Scientist: One tyrosine in a loop of the target meets all three CDRs of the starting nanobody. The target is an alpha-macroglobulin receptor-binding domain-containing protein from the gambiae species complex.

Target: MNIRHRFELDLQKQNTNSNNELRLNVCANYVPSLIDSRSNVALVEVTLPSGYVVDHNPISEQTTENPIQNIRILYGGTSVILYYNSMGSERNCFTVSAYKRFKVALKSPAYVVVYDYYETIRSAIEVYEVDKQYVCEICEEEDCPAECKK

Starting nanobody: DVQLVESGGGLVQPGGSLRLSCAASGRTSDIFEMGWFRQAPGKAREFVVAILWDADGNDAVSLEGRFTISRDNAKNTVYLQINSLRPEDTAVYYCASAVEISFLRPFTVEGFDYWGQGTLVTVSS

Predicted complex (target, then binder):
């Protein structure tokens, strides 16, 4: 275990009714030490895969003992920042809801990071992807690679 | 857009203190973070201090303890208190605001969206 990260972070994609829907369960917590039991202000940054944007009410809080203090929607809904006054060893969980609004040819992985704003070396990051997409299913006409000829 | 106007710069003696102000106007409800940078002659602009705009409490990130930032959200203003001034603190001090934040570019010039024109601080005997 790399103790200088000082957070745990777990991601679980939830089953959805559509391949265009993303529901991501995020749980984070601080790893206490002999020096401290809680972080300073903790931020959770959730980025989305290319083509996805968040819903109008994108965050469903799953735990209430340490509530989310603020939620900021960034970049037109392609990233969300959640703010906590602090985190301790309790699990801080929420679900992010998003939909694919655009077809894009470029795949990019998305990530979630939890970090201490005051001491950013204290962090944990997880990369995640949505279900595999064939380039031919998302490209448009002249932008399709040659192997996608129809 | 956000407009930022710095004030409070001037000539001070070593060991003294100075308080800079930065008034924000325009779309101030979009501000996530406010910060101060400085640029000495011939050097790159460097981070000094930042604070979260909407967070409860007084959480701040600082280059060193001589620099203190505070905010007055009712006046849309942040303050930089510089204590124990040294000749190497001579620089143009810039206020900056960010409407977004990313873990990949914390406390960098590229991470801030709006900038003031700067206020000169000169530390000399």
């Amino acid at each position: 275990m790399n103790i200088r990260h000082r957070f745990e972070l777990d991601l679980q994609k939830q089953n959805t009714n559509s391949n265009n829907e993303l529901r991501l369960n995020v749980c984070a917590n601080y790893v206490p030490s002999l020096i401290d039991s809680r972080s300073n202000v903790a931020l959770v940054e959730v980025t989305l895969p290319s083509g996805y944007v968040v819903d109008h009410n994108p965050i469903s809080e799953q735990t209430t003992e340490n509530p989310i203090q603020n939620i900021r929607i960034l970049y037109g809904g392609t990233s969300v920042i959640l703010y906590y006054n602090s985190m301790g060893s309790e699990r801080n969980c929420f679900t992010v809801s998003a939909y694919k609004r655009f077809k894009v040819a470029l795949k990019s992985p998305a990530y979630v990071v939890v970090y201490d704003y005051y001491e950013t070396i204290r962090s944990a990051i997880e990369v995640y992807e949505v279900d595999k997409q064939y380039v031919c299913e998302i490209c448009e006409e002249e932008d399709c690679p040659a192997e996608c000829k129809k | 857009d956000v407009q930022l106007v710095e004030s409070g710069g001037g000539l001070v003696q070593p060991g003294g203190s100075l308080r800079l102000s930065c008034a924000a106007s325009g779309r101030t409800s979009d501000i996530f973070e406010m910060g101060w940078f400085r640029q000495a002659p011939g050097k790159a602009r460097e981070f000094v201090v930042a604070i979260l705009w909407d967070a409860d409490g007084n959480d701040a990130v600082s280059l060193e303890g001589r620099f203190t930032i505070s905010r007055d959200n009712a006046k849309n203003t942040v303050y930089l208190q510089i204590n124990s001034l040294r000749p190497e603190d001579t620089a143009v001090y810039y206020c900056a605001s960010a409407v977004e934040i990313s873990f990949l570019r914390p406390f960098t010039v590229e991470g801030f969206d709006y900038w003031g024109q700067g206020t000169l601080v000169t530390v000399s005997s």

Colleague: That is Tyr117, numbering sequentially along each chain rather than by an antibody scheme. Beside it lie strands carrying the target's Glu45, Arg72, Val113 and Tyr115. All structures and binding effects here are a model's predictions, not measurements.

Scientist: Each step mutates the incumbent, the best binder so far. The first combines Ser29Tyr in CDR1 with Phe107Met in CDR3. Ser29 grazes the target's Arg72, and Phe107 rests on its Tyr117. Does the variant retain less affinity?

Colleague: Yes, it is predicted to retain less, so the starting design stays. No reliable pose emerges. Losing ring-to-ring contact could matter, but so could the added bulk at 29.

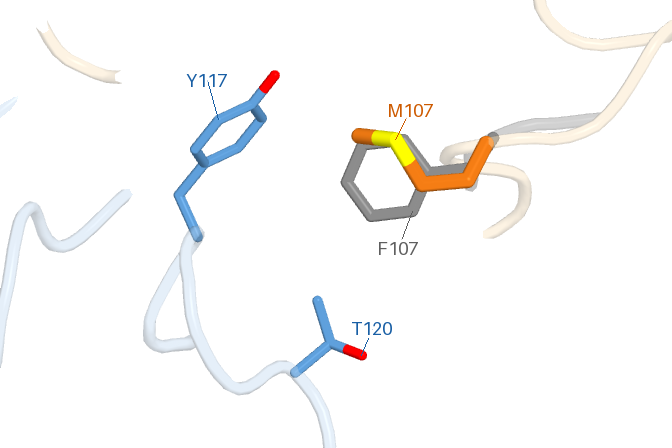
Phe107Met on the earlier design's pose, near Tyr117 and Thr120, with the old side chain gray, the new one orange and target residues blue. Here and below, any dashes link polar atoms that lie close in one sampled model; the text goes by what most predictions agree on, which may be fewer bonds.

Scientist: Next come Pro106Arg and Glu110Ser, at CDR3 positions with no steady target contact. Should I expect a boost in binding?

Colleague: Yes, a boost is likely, and this becomes the incumbent. Arg106 lies against the target's Tyr117 and hydrogen-bonds to Thr120, while Ser110 makes no lasting contact. The binder's Phe103 also reaches Thr120, though Phe107 leaves Tyr117. Arginine's reach may help, but the two mutations cannot be separated.

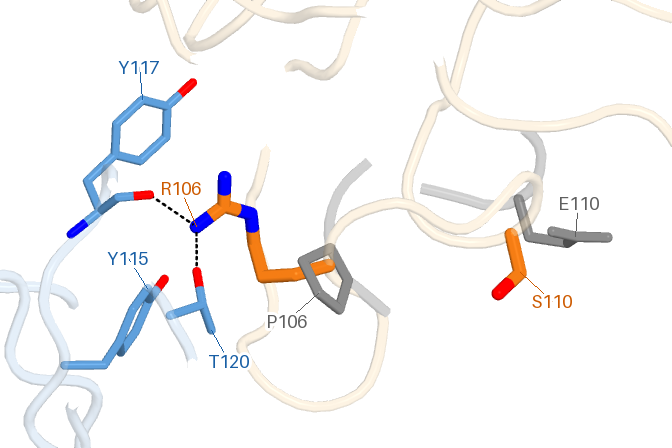
Pro106Arg and Glu110Ser, with the target's Tyr115, Tyr117 and Thr120.

Scientist: Phe32 in CDR1 sits against the target's Arg72 and Tyr83. Does Phe32Tyr make the binder stickier?

Colleague: No, less sticky by prediction, and the model cannot place it with confidence. Only a hydroxyl is added, so perhaps this spot lacks room or a partner for it.

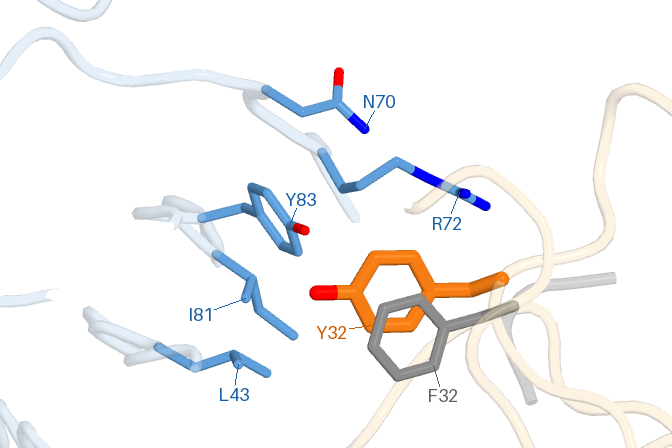
Phe32Tyr, with the target's Leu43, Arg72, Ile81 and Tyr83.

Scientist: In CDR3, Ser102 brushes the target's Glu45, Tyr75 and Tyr111, while Arg106 contacts Tyr117 and Thr120. Would Ser102Tyr with Arg106Phe hurt binding?

Colleague: Yes, it's predicted to hurt badly, leaving no trustworthy pose. Two new rings may crowd the loop, though either could be responsible.

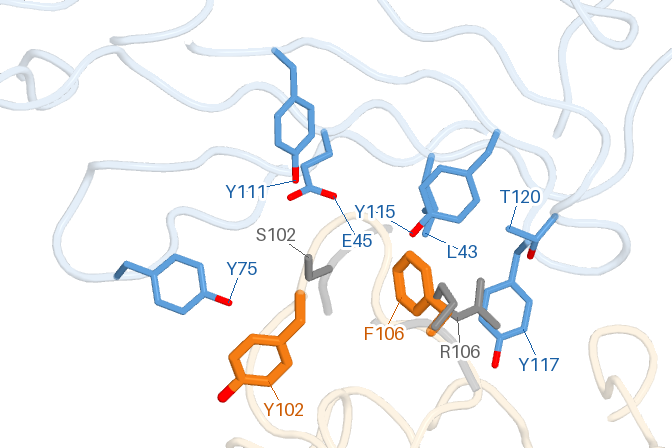
Ser102Tyr and Arg106Phe on the earlier design's pose, near the target's Glu45, Tyr75, Tyr111 and Tyr117.

Scientist: Asp59 in CDR2 makes a backbone hydrogen bond to the target's Tyr118. Does Asp59Glu retain less affinity?

Colleague: No, it is predicted to hold more, and it becomes the incumbent. Glu59 itself has no steady contact. The binder's Leu52 now meets the target's Val41, and its Ala60 replaces Val61 against Tyr118, with Val61 also leaving Tyr117. The benefit may come from this stretch settling differently.

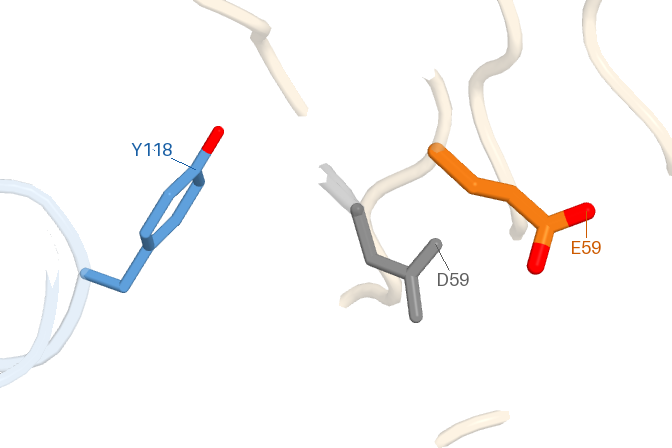
Asp59Glu, with the target's Tyr118.

Scientist: Now Ile101Pro and Arg106Pro in CDR3. Ile101 lightly touches the target's Leu43, Glu45, Leu74, Ile81 and Tyr115, and Arg106 now leans on Tyr115. Should I expect a boost?

Colleague: No, expect a steep decline, with no dependable pose. Proline restricts the backbone and removes its amide hydrogen. The starting design accommodates Pro106, so I suspect position 101 or the combination.

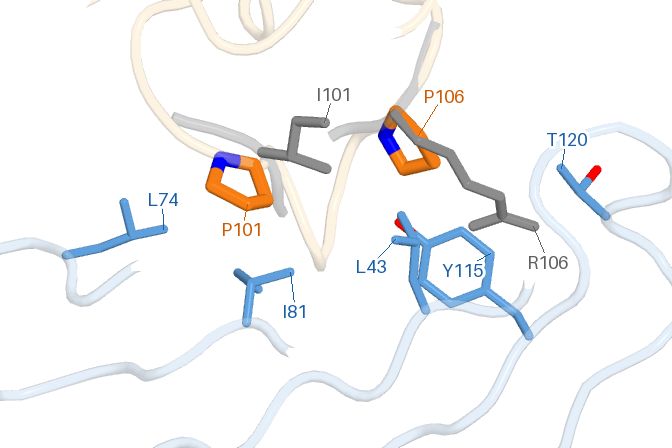
Ile101Pro and Arg106Pro on the earlier design's pose, near the target's Leu43, Leu74, Ile81 and Tyr115.

Scientist: Also in CDR3, Glu100 lies on the target's Leu74 and Tyr75, and Arg105 hydrogen-bonds to Tyr75. Do Glu100Asp and Arg105Ile make it stickier?

Colleague: No, less sticky in the model. Asp100 keeps both contacts, but Ile105 has no steady partner. The binder's Val61 regains Tyr118 and its Arg106 bonds to Tyr115, without making up the difference. The missing bond to Tyr75 is a plausible cause, though the shorter acid may contribute.

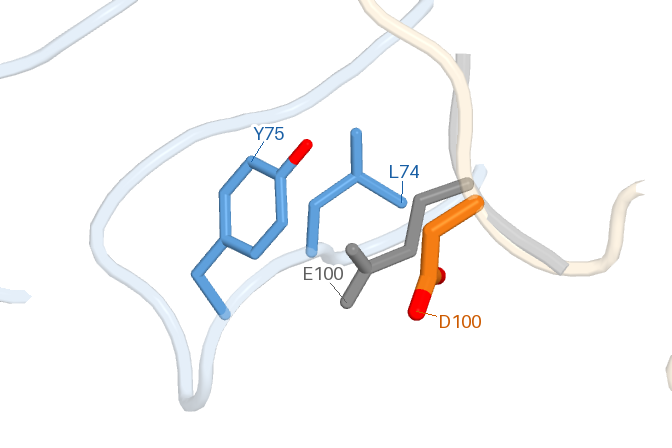
Glu100Asp, with the target's Leu74 and Tyr75.

Scientist: Phe103 in CDR3 covers the target's Val113, Tyr115 and Ser123, and its backbone hydrogen-bonds to Glu45. Would Phe103Met hurt?

Colleague: Yes, it's predicted to hurt a great deal. Met103 touches the same three residues, but the backbone bond is gone. A flat, rigid ring probably fills this patch and holds the backbone in place better than a flexible chain.

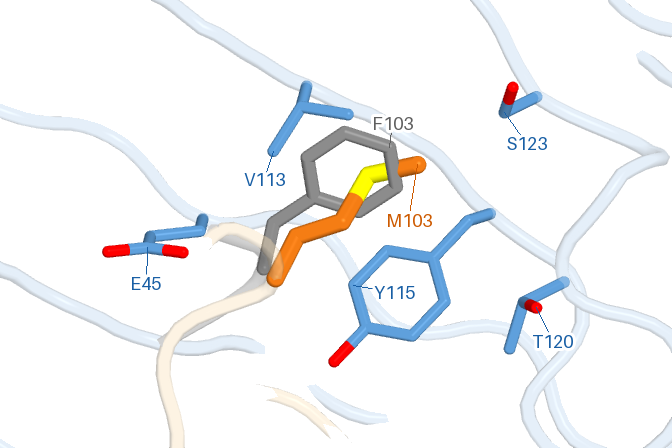
Phe103Met, with the target's Glu45, Val113, Tyr115 and Ser123.

Scientist: Take Phe103Arg at that same patch, together with Phe32Trp, where Phe32 now contacts the target's Arg72 and Ile81. Does the variant retain less affinity?

Colleague: Yes, far less is predicted, and its placement is uncertain. Arginine puts charge on a largely nonpolar patch, and tryptophan, like tyrosine, may be too large at 32. Either could do the damage.

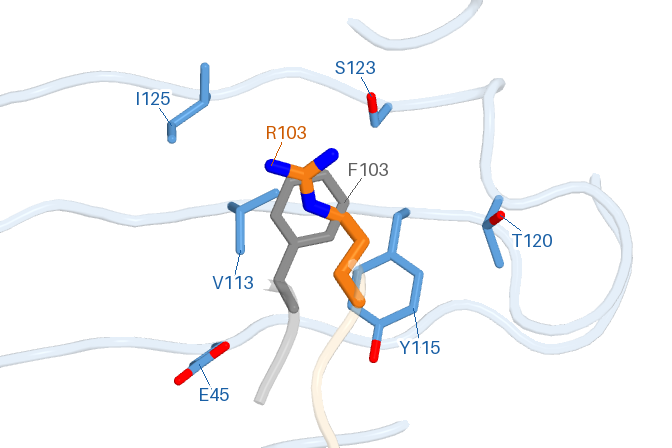
Phe103Arg, with the target's Glu45, Val113, Tyr115 and Ser123.

Scientist: Ala55 in CDR2 touches the target's Tyr83. Should I expect Ala55Val to boost binding?

Colleague: No, expect a decline. Val55 still meets Tyr83, but the binder's Leu52 shifts from Val41 to Tyr83. The branched side chain may nudge CDR2 out of a better fit.

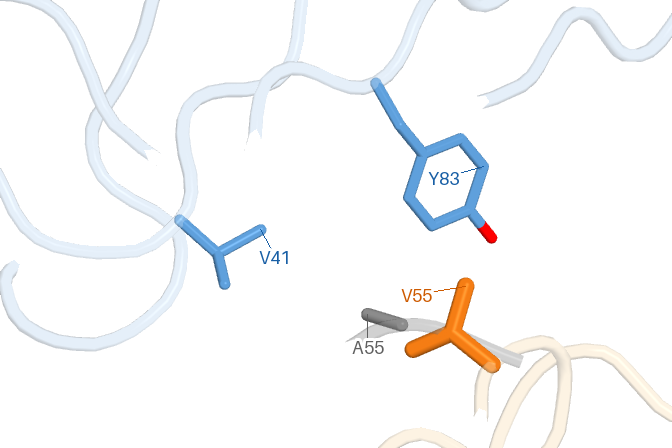
Ala55Val, with the target's Val41 and Tyr83.

Scientist: CDR3's Arg105 bonds to the target's Tyr75, and Arg106 rests on Tyr115. Do Arg105Met and Arg106Asn make the binder stickier?

Colleague: No, much less sticky by prediction, and no convincing pose is found. Methionine cannot donate arginine's hydrogen bond, and asparagine offers less surface to a ring. Both losses may count.

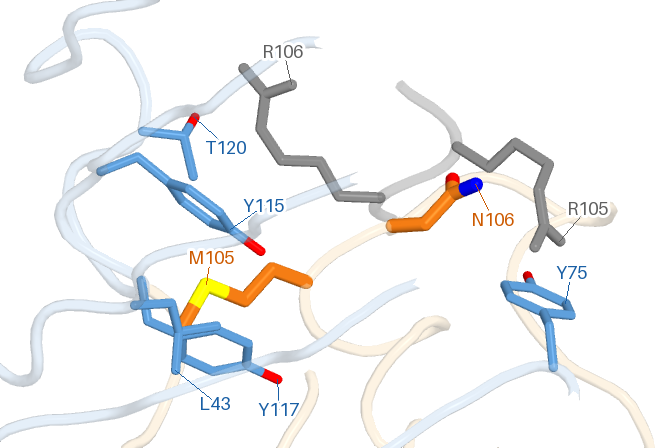
Arg105Met and Arg106Asn on the earlier design's pose, near the target's Tyr75, Tyr115 and Thr120.

Scientist: In the incumbent, Phe107 lies against the target's Tyr117 and Thr120. Would Phe107Arg hurt?

Colleague: Yes, the predicted harm is large, and the model settles on no clear pose. Arginine can stack on tyrosine, but this position seems to need an uncharged ring, perhaps to support CDR3 itself as well.

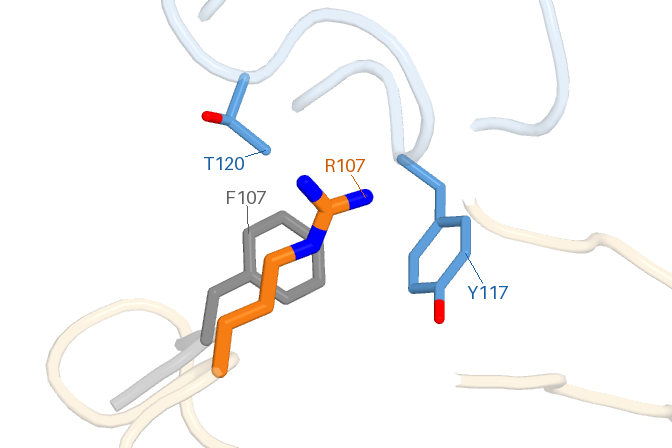
Phe107Arg, with the target's Tyr117 and Thr120.

Scientist: Glu33 in CDR1 both presses against the target's Tyr117 and hydrogen-bonds to it. Does Glu33Lys retain less affinity?

Colleague: Yes, far less in the model, with no reliable pose. A carboxylate can accept a hydrogen bond from the tyrosine hydroxyl, whereas charged lysine only donates. Reversing the charge probably breaks that pairing.

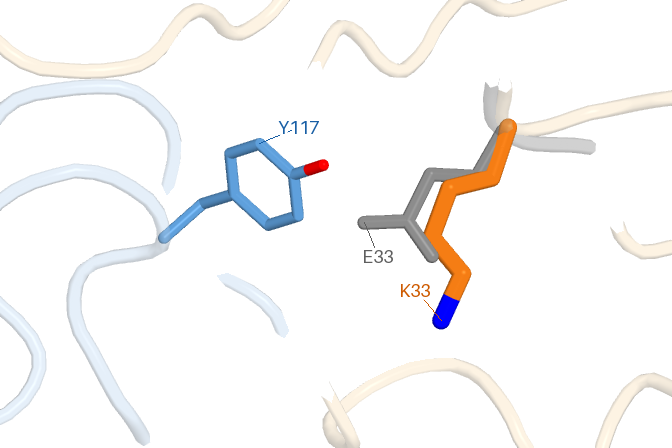
Glu33Lys on the earlier design's pose, near the target's Tyr117.

Scientist: Asp56 in CDR2 touches and hydrogen-bonds to the target's Asn85, while Ser102 skims Glu45 and Tyr111. Should I expect a boost from Asp56Glu with Ser102Gly?

Colleague: No, expect a sharp decline, and the binding geometry is unresolved. Glycine could loosen CDR3 just before Phe103, or the longer acid could fit poorly at Asn85. The pair doesn't tell us which.

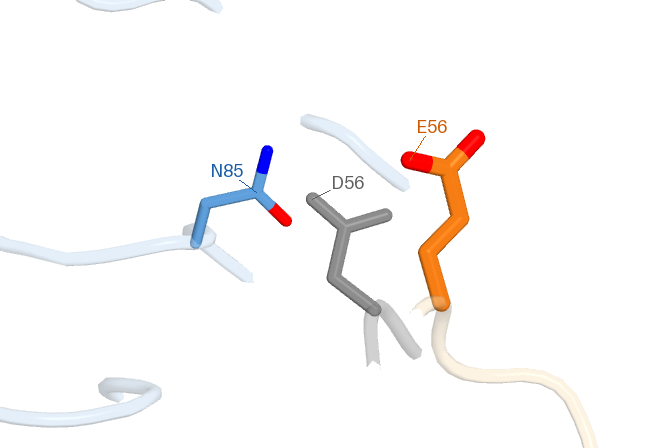
Asp56Glu, with the target's Asn85.

Scientist: Back to Phe107, on the target's Tyr117 and Thr120. Does Phe107Gly make it stickier?

Colleague: No, it is predicted to be far less sticky, with no credible pose. Glycine removes the ring and frees the backbone. Together with the arginine and methionine variants, this suggests the ring itself matters.

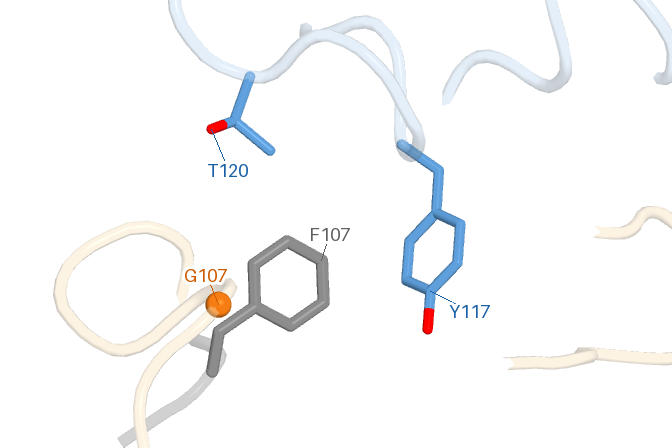
Phe107Gly, with the target's Tyr117 and Thr120.

Scientist: Next, Asp56Pro and Arg106Leu. Asp56 has its hydrogen bond to the target's Asn85, and Arg106 its contact with Tyr115. Would these hurt?

Colleague: No, they should help a great deal, actually, and this predicted gain makes the variant the incumbent. Pro56 rests on Asn85 without the hydrogen bond, and Leu106 covers both Tyr115 and Thr120. The binder's Leu52 gains a backbone bond to Tyr118, while its Asp54 loses a salt bridge to Arg72. Proline may stiffen CDR2 and leucine may suit the ring-lined surface, but neither earns the credit alone.

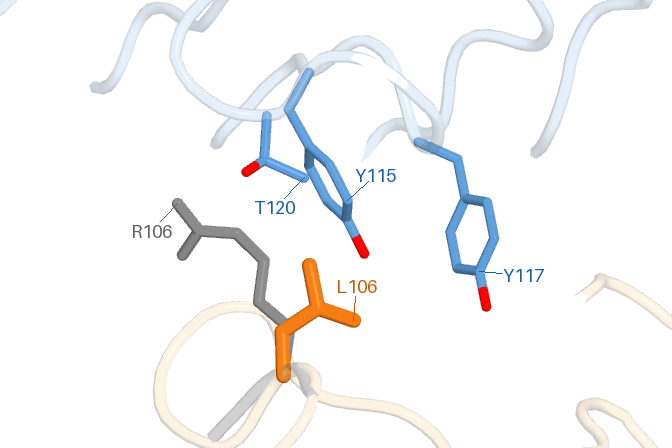
Arg106Leu, with the target's Tyr115, Tyr117 and Thr120.

Scientist: Arg105 still hydrogen-bonds to the target's Tyr75. Does Arg105Gly retain less affinity?

Colleague: Yes, the modelled loss is large. Gly105 only grazes Thr120. The binder's Leu52 picks up Leu43, but three backbone bonds to the target vanish: Leu52 to Tyr118, Asp54 to Tyr83 and Phe103 to Glu45. Arg105 probably helps position the whole binder, which fits the declines in both earlier variants lacking it.

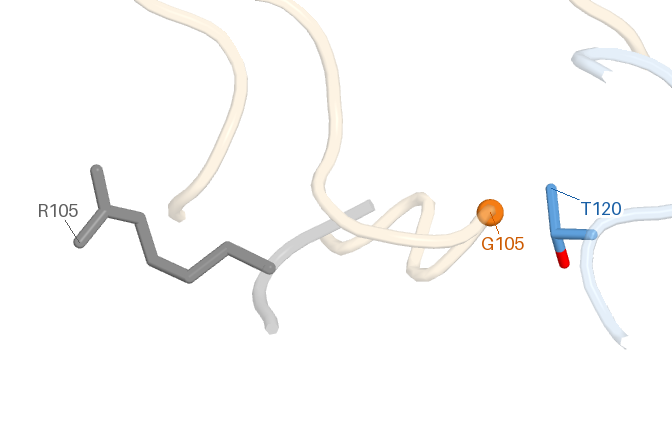
Arg105Gly, with the old binder laid onto the new pose, near the target's Thr120.

Scientist: Leu52 in CDR2 contacts the target's Val41 and Tyr117, with a backbone bond to Tyr118, and Ile101 now touches Tyr117. Should I expect Leu52Phe with Ile101His to boost binding?

Colleague: No, expect a large decline. Phe52 meets Leu43, Tyr83 and Tyr117, its backbone now bonding to Tyr117, and His101 bonds to Tyr75 and Tyr115. Other contacts appear, including the salt bridge from the binder's Asp54 to Arg72. However, Asp54 loses its backbone bond to Tyr83, and the binder's Glu33 loses Tyr117 entirely. The new rings may displace pairings worth more than those they add.

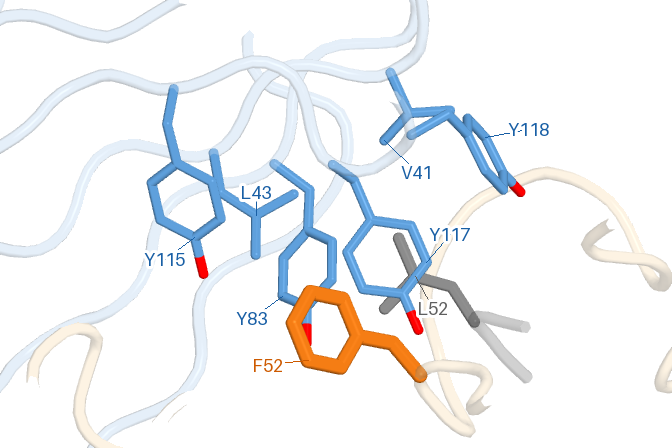
Leu52Phe, with the target's Val41, Leu43, Tyr83, Tyr117 and Tyr118.

Scientist: Which design comes out best, then?

Colleague: The one carrying Asp56Pro, Asp59Glu, Pro106Leu and Glu110Ser. It is predicted to bind far better than the start, with a confidently modelled interface.

Final nanobody: DVQLVESGGGLVQPGGSLRLSCAASGRTSDIFEMGWFRQAPGKAREFVVAILWDAPGNEAVSLEGRFTISRDNAKNTVYLQINSLRPEDTAVYYCASAVEISFLRLFTVSGFDYWGQGTLVTVSS

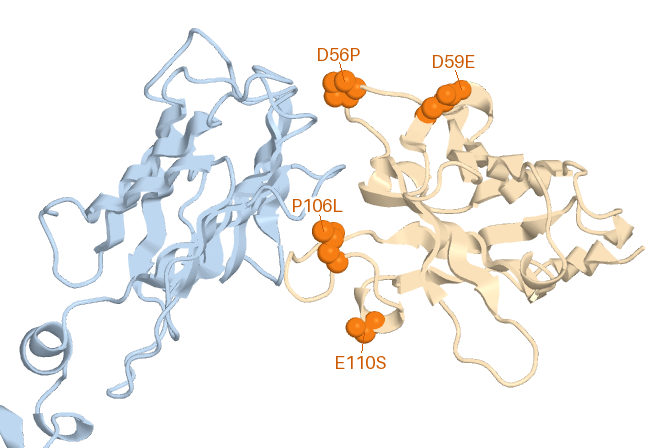
The final complex, with the target pale blue, the binder pale orange and side chains that differ from the start as orange spheres.

Scientist: What does this target want from a binder?

Colleague: The predictions favor surrounding the target's Tyr117 with an acid at binder position 33, phenylalanine at 107 and, less certainly, aliphatic side chains at 52 and 101. They favor phenylalanine at 103 over the target's Val113, Tyr115 and Ser123, with a backbone bond to Glu45, and arginine at 105 bonding to Tyr75. Phenylalanine at 32 suits the target's Arg72 and Ile81, and a small alanine at 55 suits Tyr83. Proline at 56 and leucine at 106 are favored as a pair, and glutamate at 59 seems to help indirectly.

They argue against reversing the charge at 33, enlarging 32 or 55, replacing the rings at 103 and 107, and removing the arginine at 105. On this tyrosine-rich surface, the predictions reward close fit and a few well-placed hydrogen bonds more than added bulk or the salt bridge to the target's Arg72.